The target is an OsmC-like protein from Lachnospiraceae.

Target sequence: MESHEYEMHHQDLRYRGIVRQDGQVQVYMQNHCIDSSKEMEFDSKKDTDTSVNLFCAGLLSGILHGICSFMKKEGNPLEDVEAKARVVLDHPLSYLGVKGYEETPRISKITIDLYFYSFLEEEEAIERCKEALKKNILYQTILPAVEIELRYHSSL

Starting nanobody, numbered sequentially along the chain: EVQLVESGGGLVQPGGSLRLSCAASGFTISSYIMSWVRQAPGKGLEWIGRISTDGRIKYNPSLKSLVTISRDNSKNTLYLQMNSLRAEDTATYYCARPQRPSFEGEDIWGQGTTVTVSS

Computed backbone of the complex, before any changes:
Amino acid sequence: MESHEYEMHHQDLRYRGIVRQDGQVQVYMQNHCIDSSKEMEFDSKKDTDTSVNLFCAGLLSGILHGICSFMKKEGNPLEDVEAKARVVLDHPLSYLGVKGYEETPRISKITIDLYFYSFLEEEEAIERCKEALKKNILYQTILPAVEIELRYHSSL
Amino acid sequence: EVQLVESGGGLVQPGGSLRLSCAASGFTISSYIMSWVRQAPGKGLEWIGRISTDGRIKYNPSLKSLVTISRDNSKNTLYLQMNSLRAEDTATYYCARPQRPSFEGEDIWGQGTTVTVSS
């Protein structure tokens, strides 16, 4: 009874996480598994699938997919779309467990530079991209918690 | 290896028409955004227009009535048709494969072909 009304307004997503003996974490979906590597090392030259990297990659990917899909659906597909993101993480020493650092680590700011070609004039292209963000799941989810700024660059 | 070669320039009278060609080698032009750009003597670069991978074309509004961009994928060649030419259209005309909009990578330019409009 309640499940019918619930399903009209909600979609449940389910994941299973397993901690392996080597300290890596596997996260399972129905037909896919993501390996999350060890905790972030700020001085490492290796790019790894840490939880922060997976979160930021998911956010950036979700924003790009959402904007591009919306623009294509309106008949104004963006071309050669690229984005560069800068993510500010506060209190990394506290995160790393360095003695004497007790502040709560968090992401405080995200800046995304979006680059593209459009048949729309720049001002209109930007306005339509902002409209796309109104229904972007990840963008709307983090917007109350993190300062997030998109900067739009339409090329000739 | 990757190369663009423009041709079809020359001397033309005011009111005349001219078709420029840009032969591409080392890559497939239909897989990239391609542009036409011109430079009048002593002036800066002026963007003419571009053709997208799906064939849609955007023109510089000030030139839209004077030019037509087209592409022949079987010949790997880009074209610029110019009509009702004026003395102010005297310039070197370039085709380009612009880099991605993030300014990373390198533009590929041809050597250019010169159009002179003179009576």
């Amino acid at each position: 009874m309640e499940s019918h009304e619930y399903e009209m307004h909600h979609q449940d997503l389910r994941y299973r996480g397993i901690v392996r003996q080597d300290g890596q974490v596997q996260v399972y979906m129905q037909n896919h598994c993501i390996d999350s590597s060890k905790e972030m090392e700020f001085d490492s030259k290796k790019d790894t699938d840490t939880s922060v990297n997976l979160f930021c990659a998911g956010l950036l990917s979700g924003i790009l997919h959402g904007i591009c899909s919306f623009m294509k659906k309106e008949g104004n597909p963006l071309e050669d779309v690229e984005a560069k993101a800068r993510v500010v993480l506060d209190h990394p020493l506290s995160y790393l467990g360095v003695k004497g650092y007790e502040e709560t680590p968090r992401i405080s700011k995200i800046t995304i530079d979006l680059y593209f070609y459009s048949f729309l004039e720049e001002e209109e292209a930007i306005e339509r991209c902002k409209e796309a963000l109104k229904k972007n799941i990840l963008y709307q989810t983090i917007l109350p918690a993190v300062e997030i700024e998109l900067r739009y660059h339409s090329s000739l | 290896e990757v190369q663009l070669v423009e041709s079809g320039g020359g001397l033309v009278q005011p009111g005349g028409s001219l078709r420029l060609s840009c032969a591409a080698s080392g890559f497939t032009i239909s897989s990239y955004i391609m542009s036409w750009v011109r430079q009048a003597p002593g002036k800066g670069l002026e963007w003419i227009g571009r053709i997208s991978t799906d064939g849609r074309i955007k023109y510089n509004p000030s030139l839209k009535s004077l030019v037509t961009i087209s592409r022949d994928n079987s010949k790997n060649t880009l074209y610029l048709q110019m009509n009702s030419l004026r003395a102010e259209d005297t310039a070197t005309y370039y085709c380009a494969r612009p880099q991605r909009p993030s300014f990373e990578g390198e533009d590929i330019w041809g050597q250019g072909t010169t159009v002179t409009v003179s009576s």

All structures and binding changes here come from a prediction model's assessment of each variant, and none is measured.

Introduce R50D, D54L and S102D into the starting nanobody and what you get is a decline in predicted binding. In the binder's CDR2, R50 lies against target Y117 and L156 and hydrogen-bonds to the backbone of target S118, while S102 in CDR3 hydrogen-bonds to target E82. The variant has no reliable pose, but aspartate probably cannot reach R50's partners and would repel E82 from position 102. That may outweigh any relief from removing binder D54's negative charge beside target E79. The starting design remains the template, the best design so far, on which the next variant is built.

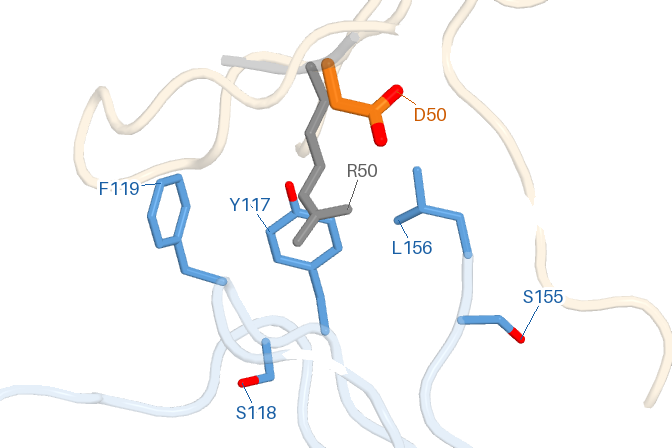
R50D beside target Y117, S118 and L156, with the old side chain gray, the new one orange and target residues blue. Here and below, any dashes link polar atoms that lie close in one sampled model; some don't hold up in repeat predictions, and the text doesn't count them.

My read on R100S is a probable gain in predicted affinity. This CDR3 position trades a salt bridge with target E82 for a hydrogen bond. Elsewhere, binder R50 gains a hydrogen bond to the backbone of target S155 and binder T53 bonds to target E79, although binder S102 loses its packing against E82. The smaller side chain may let the loops settle more closely. R100S enters the template.

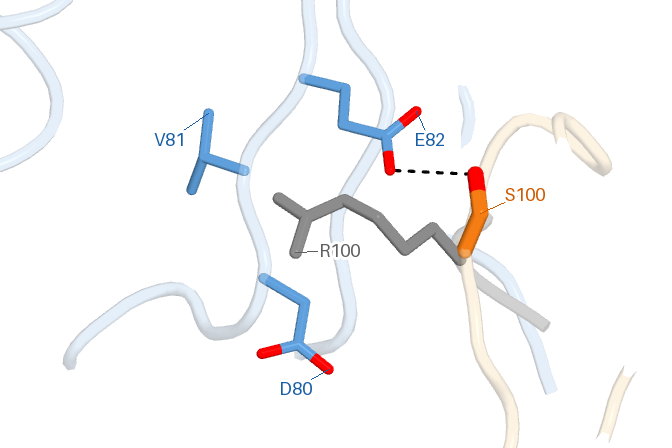
R100S with target D80, V81 and E82.

With T53Y in place, the binder is expected to hold the target about as well as the template does. Threonine at this CDR2 position hydrogen-bonds to target E79 through both backbone and side chain. Tyrosine instead rests against E79 and bonds to target D80, apparently an even exchange. The template keeps threonine.

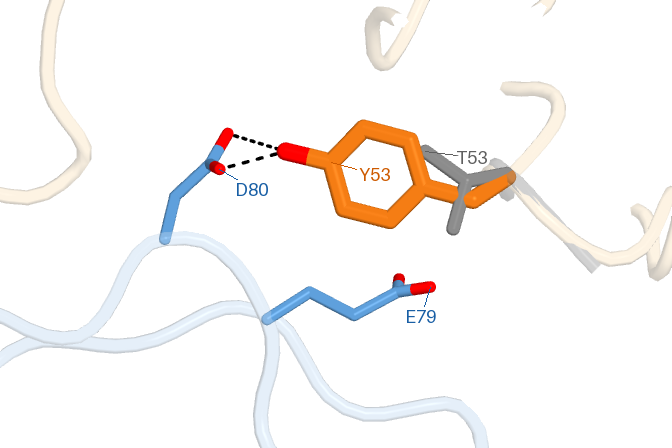
T53Y beside target E79 and D80.

T53Y with F103K and E104G earns a flag for little or no change in modelled affinity. Y53 lies against target E79 and D80 and bonds to both. In CDR3, glycine gives up E104's salt bridge with target K84, and position 103 makes no lasting contact as either residue. Binder Q99 gains a backbone hydrogen bond to target Y117, while binder R50 loses its bond to target S155. The gains and losses may cancel, and the template stands.

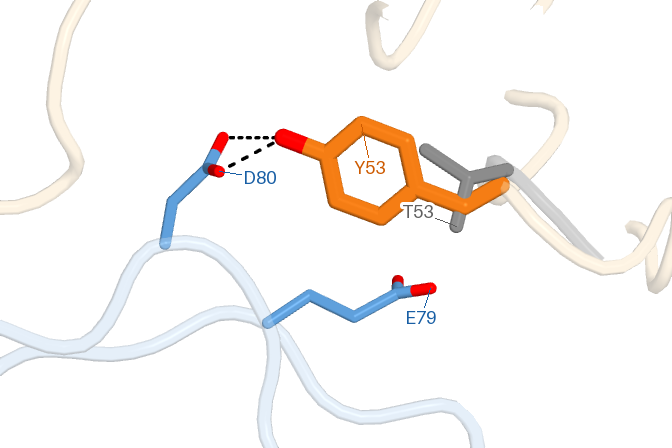
T53Y in the triple variant, with target E79 and D80.

The prediction for I33V, R50N and R56Q places the variant far below the template, with no dependable bound arrangement. In the template, I33 in CDR1 touches target E79 and Y117, R50 spans target Y117 and L156, and R56 lies on target F119 while bonding to the backbone of target G75. Each replacement shortens a contacting side chain, so lost reach is a likely cause, though no single one can be blamed. All are dropped.

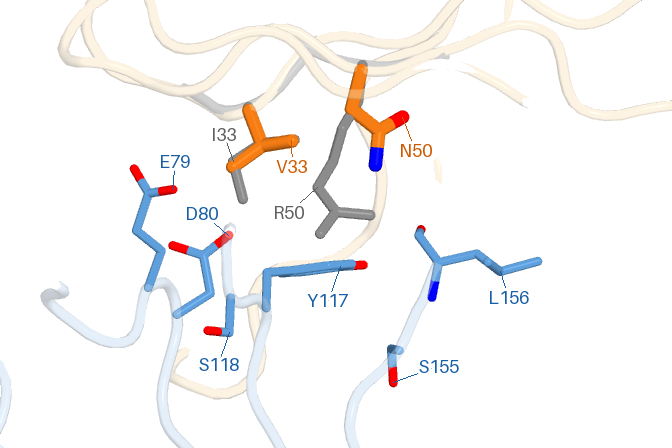
R50N and I33V laid onto the earlier design's pose, near target E79, Y117, S118 and L156.

Introduce I57T alone and the result is a steep decline in predicted binding. I57 in CDR2 only grazes target F119, yet the variant cannot be placed with confidence. The contacts do not explain a loss this large. The template keeps isoleucine.

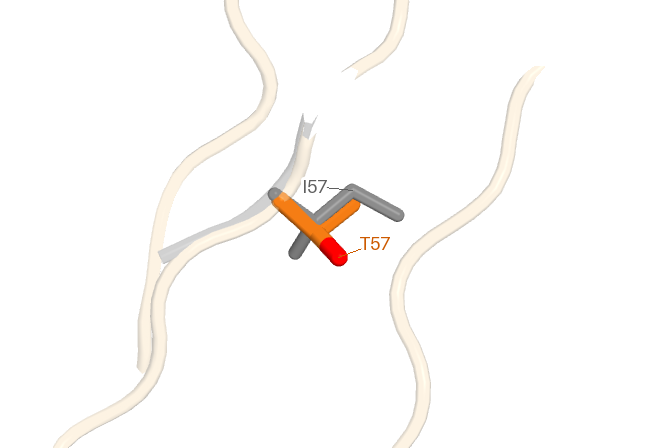
I57T laid onto the earlier design's pose, with no target residue close enough to draw.

I read I57T with P98I and Q99R as a large loss in computed affinity. In the template's CDR3, P98 sits against target Y117 and Q99 just brushes target E82. No trustworthy pose emerges for the variant. Since I57T alone also costs this template heavily, the result says little about the other two replacements, and none is kept.

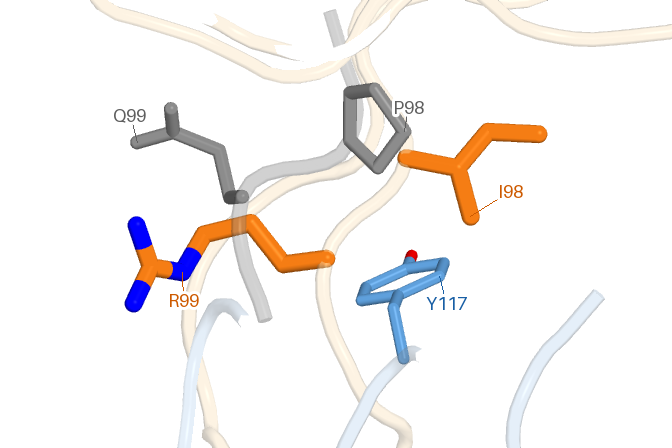
P98I and Q99R with target Y117.

With T53Y, E104G and E106F in place, the binder is predicted to bind better. Y53 again contacts target E79 and D80, the salt bridge to target K84 is again lost, and binder S102 adds a backbone hydrogen bond to target E82. Position 106 has no stable contact before or after. This variant differs from the earlier T53Y and E104G combination only in keeping F103 and carrying F106, which suggests an indirect effect through the shape or charge of CDR3. All three replacements join the template.

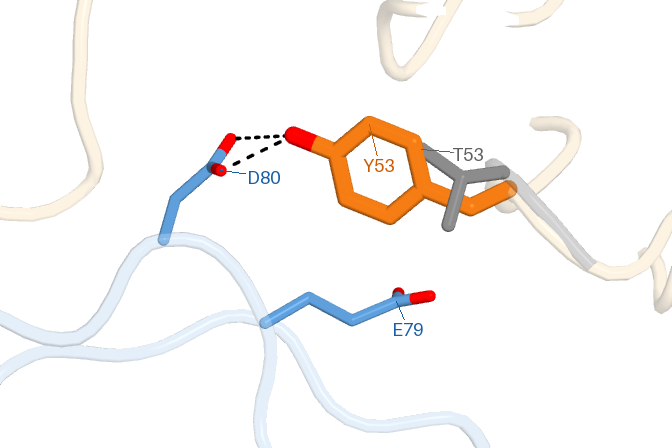
T53Y shown against target E79 and D80.

The flag on P98A is for a large predicted affinity loss. Binder P98 rests against target Y117, and with alanine the model finds no convincing pose. Proline may help by stiffening the base of CDR3, though that need could be specific to the surrounding sequence. P98 stays.

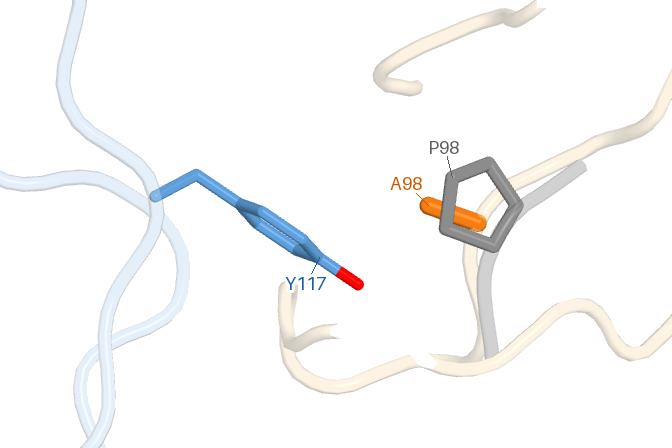
P98A laid onto the earlier design's pose, beside target Y117.

Modelling of Q99V puts it about level with the template. Neither glutamine nor valine makes a consistent contact with the target here, which fits the lack of change. The replacement is not adopted at this point.

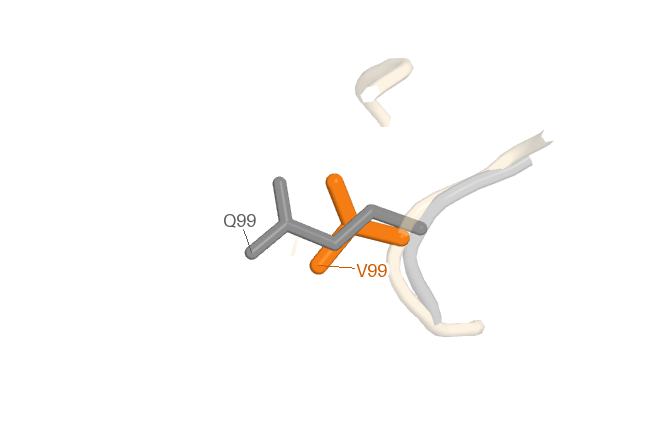
Q99V, with no target residue near enough to show.

Bring in I33F, D54Y and P101K and predicted binding falls sharply, leaving no reliable pose. Binder P101 nestles among target D80, Y115, F116 and Y117, and its backbone bonds to target S155. A long, charged lysine probably fits this largely aromatic site poorly, and phenylalanine may crowd the space I33 fills by target E79 and Y117. Any benefit from removing binder D54's charge is hidden. The template is unchanged.

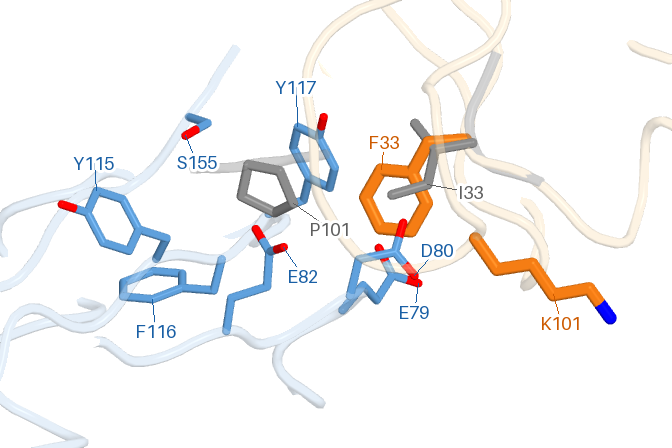
P101K and I33F laid onto the earlier design's pose, among target E79, D80, Y115, F116 and Y117.

My read on I33K, Y53D and P98W is a heavy loss in expected affinity. The variant has no credible placement, so the reasons are inferred from the template. Aspartate puts a negative charge where Y53 meets the acidic target pair E79 and D80. Lysine and tryptophan bring charge and bulk where compact, nonpolar I33 and P98 meet target Y117. None is carried forward.

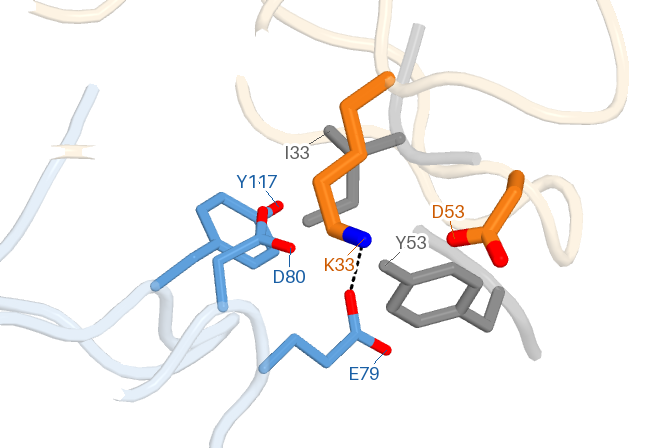
I33K and Y53D with target E79, D80 and Y117.

With I57T, P98A and F103Q in place, modelled binding is about the same. T57 grazes target F119 as isoleucine does, A98 keeps only a light touch on target Y117, and position 103 still has no steady partner. Binder S52 and Q99 gain contacts with target F119 and Y117 respectively, while some contacts to target E79 and S155 disappear. I57T and P98A are each very costly as single replacements, so their effects evidently depend on context, and the contacts do not explain the tolerance here. The template stays as it is.

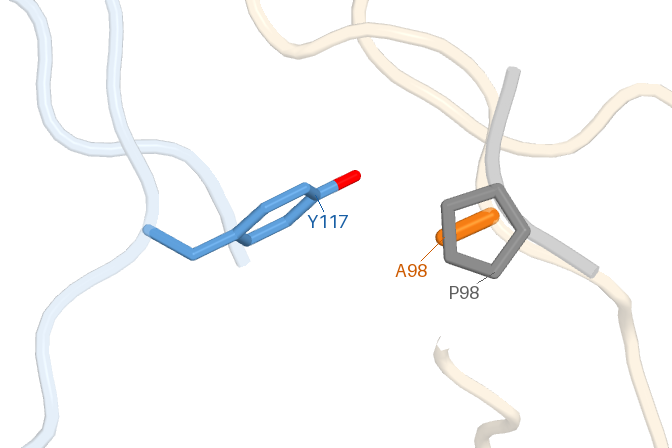
P98A next to target Y117.

I29F, Q99V and F103Q together get a flag for a predicted affinity gain. V99 now skims target Y117, while position 29 in CDR1 and position 103 have no regular contact before or after. The larger shifts lie elsewhere: binder K58 forms a salt bridge with target E121, and binder S52 and S102 settle against target F119 and E82 respectively. In exchange, binder Y53 loses its backbone bond to target E79 and its packing on D80, and binder R56 loses a bond to target N76. The benefit looks indirect, and Q99V alone does not produce it. All three enter the template.

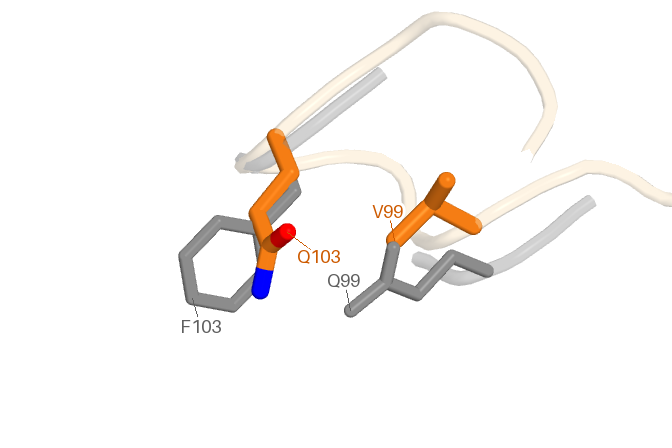
Q99V and F103Q, with no target residue within drawing distance.

The model places R50K, R56H and P101R far below the template and cannot settle on a pose. Lysine keeps R50's charge but lacks the broad guanidinium group suited to bonding the backbone of both target S118 and S155. Histidine may fall short of R56's partner, target G75, and arginine probably overfills P101's site. These effects cannot be separated, and all three replacements are discarded.

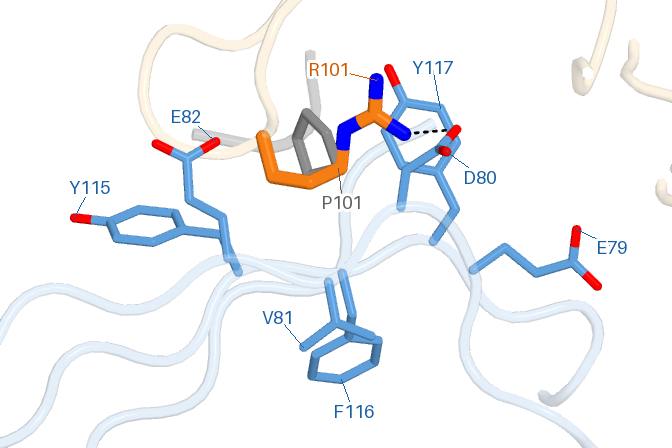
P101R among target D80, E82, Y115, F116 and Y117.

Introduce Y53K, I57T and P98A and you get a large decline in predicted binding, this time with a pose to inspect. K53 turns the hydrogen bond with target D80 into a salt bridge, T57 still brushes target F119, and A98 touches target Y117 more fully than proline does. New hydrogen bonds reach target L120 and Y117, while binder S52 and S102 lose their packing against target F119 and E82. These mixed changes do not account for the size of the drop, and they show that a new salt bridge is no guarantee of improvement. The template is retained.

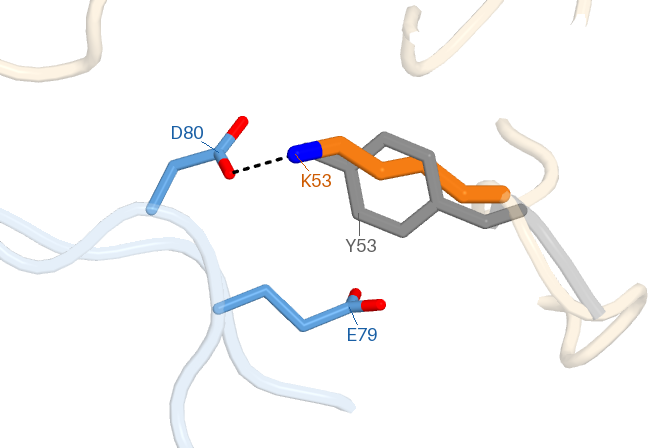
Y53K beside target E79 and D80.

I read R56N, K58N and S100N as a large loss in computed affinity, with no well-defined complex. In the template, R56 and K58 both lie against target F119 and reach target G75 and E121 respectively, while S100 lightly touches target E82 and Y117. Asparagine is probably too short for the two CDR2 roles and cannot form a salt bridge, though S100N may also contribute. None is kept.

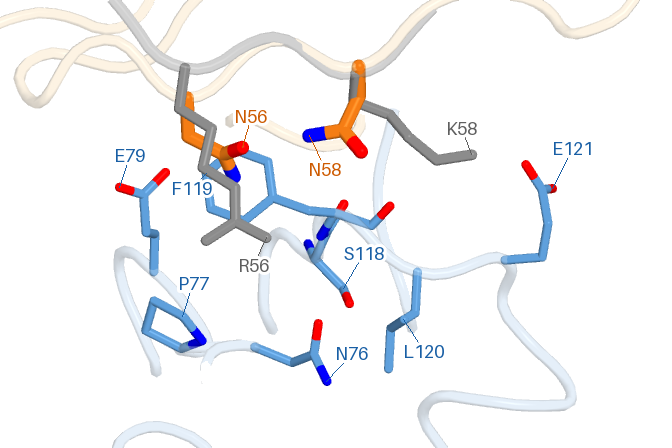
R56N and K58N laid onto the earlier design's pose, near target N76, F119 and E121.

The best design overall carries I29F, T53Y, Q99V, R100S, F103Q, E104G and E106F. It is predicted to bind far better than the starting nanobody, with moderate confidence in the modelled interface.

Final sequence: EVQLVESGGGLVQPGGSLRLSCAASGFTFSSYIMSWVRQAPGKGLEWIGRISYDGRIKYNPSLKSLVTISRDNSKNTLYLQMNSLRAEDTATYYCARPVSPSQGGFDIWGQGTTVTVSS

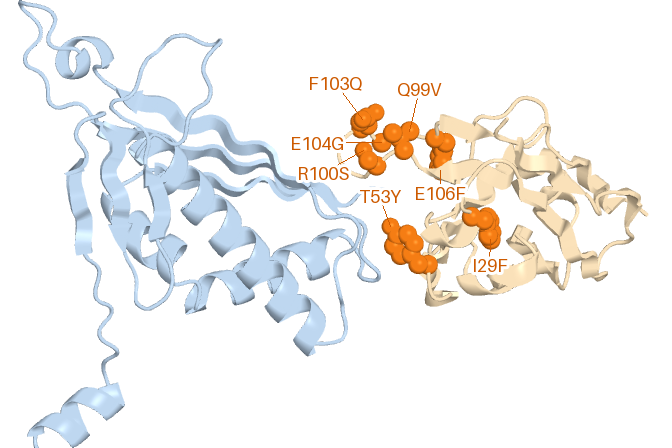
The whole final complex, with the target pale blue, the binder pale orange and side chains that differ from the start as orange spheres.

The predictions favor a binder that covers the target's aromatic residues Y115, F116, Y117 and F119 and offers hydrogen bonds to its acidic E79, D80 and E82. Compact, nonpolar binder residues I33 and P101 meet target Y117, and framework W47 covers target L156. Long, basic side chains at binder R50, R56 and K58 combine packing with bonds to the target's backbone or to its E121. Along the acidic stretch, neutral hydroxyl groups serve well at binder S52, Y53 and S102. Serine is preferred to arginine at binder position 100, the only gain traced to a single replacement.

The predictions disfavor shortening those basic residues, adding bulk or charge at binder positions 33 and 101, and placing acids at 53 or 102, although all of this evidence comes from combined replacements. Binder I57 and P98 are safest left alone, despite one combination that tolerates changing both. The salt bridge to target K84 appears dispensable. Binder positions with little direct contact, including 29, 99, 103 and 106, feature in the favored combinations and are best judged together with the rest of the sequence.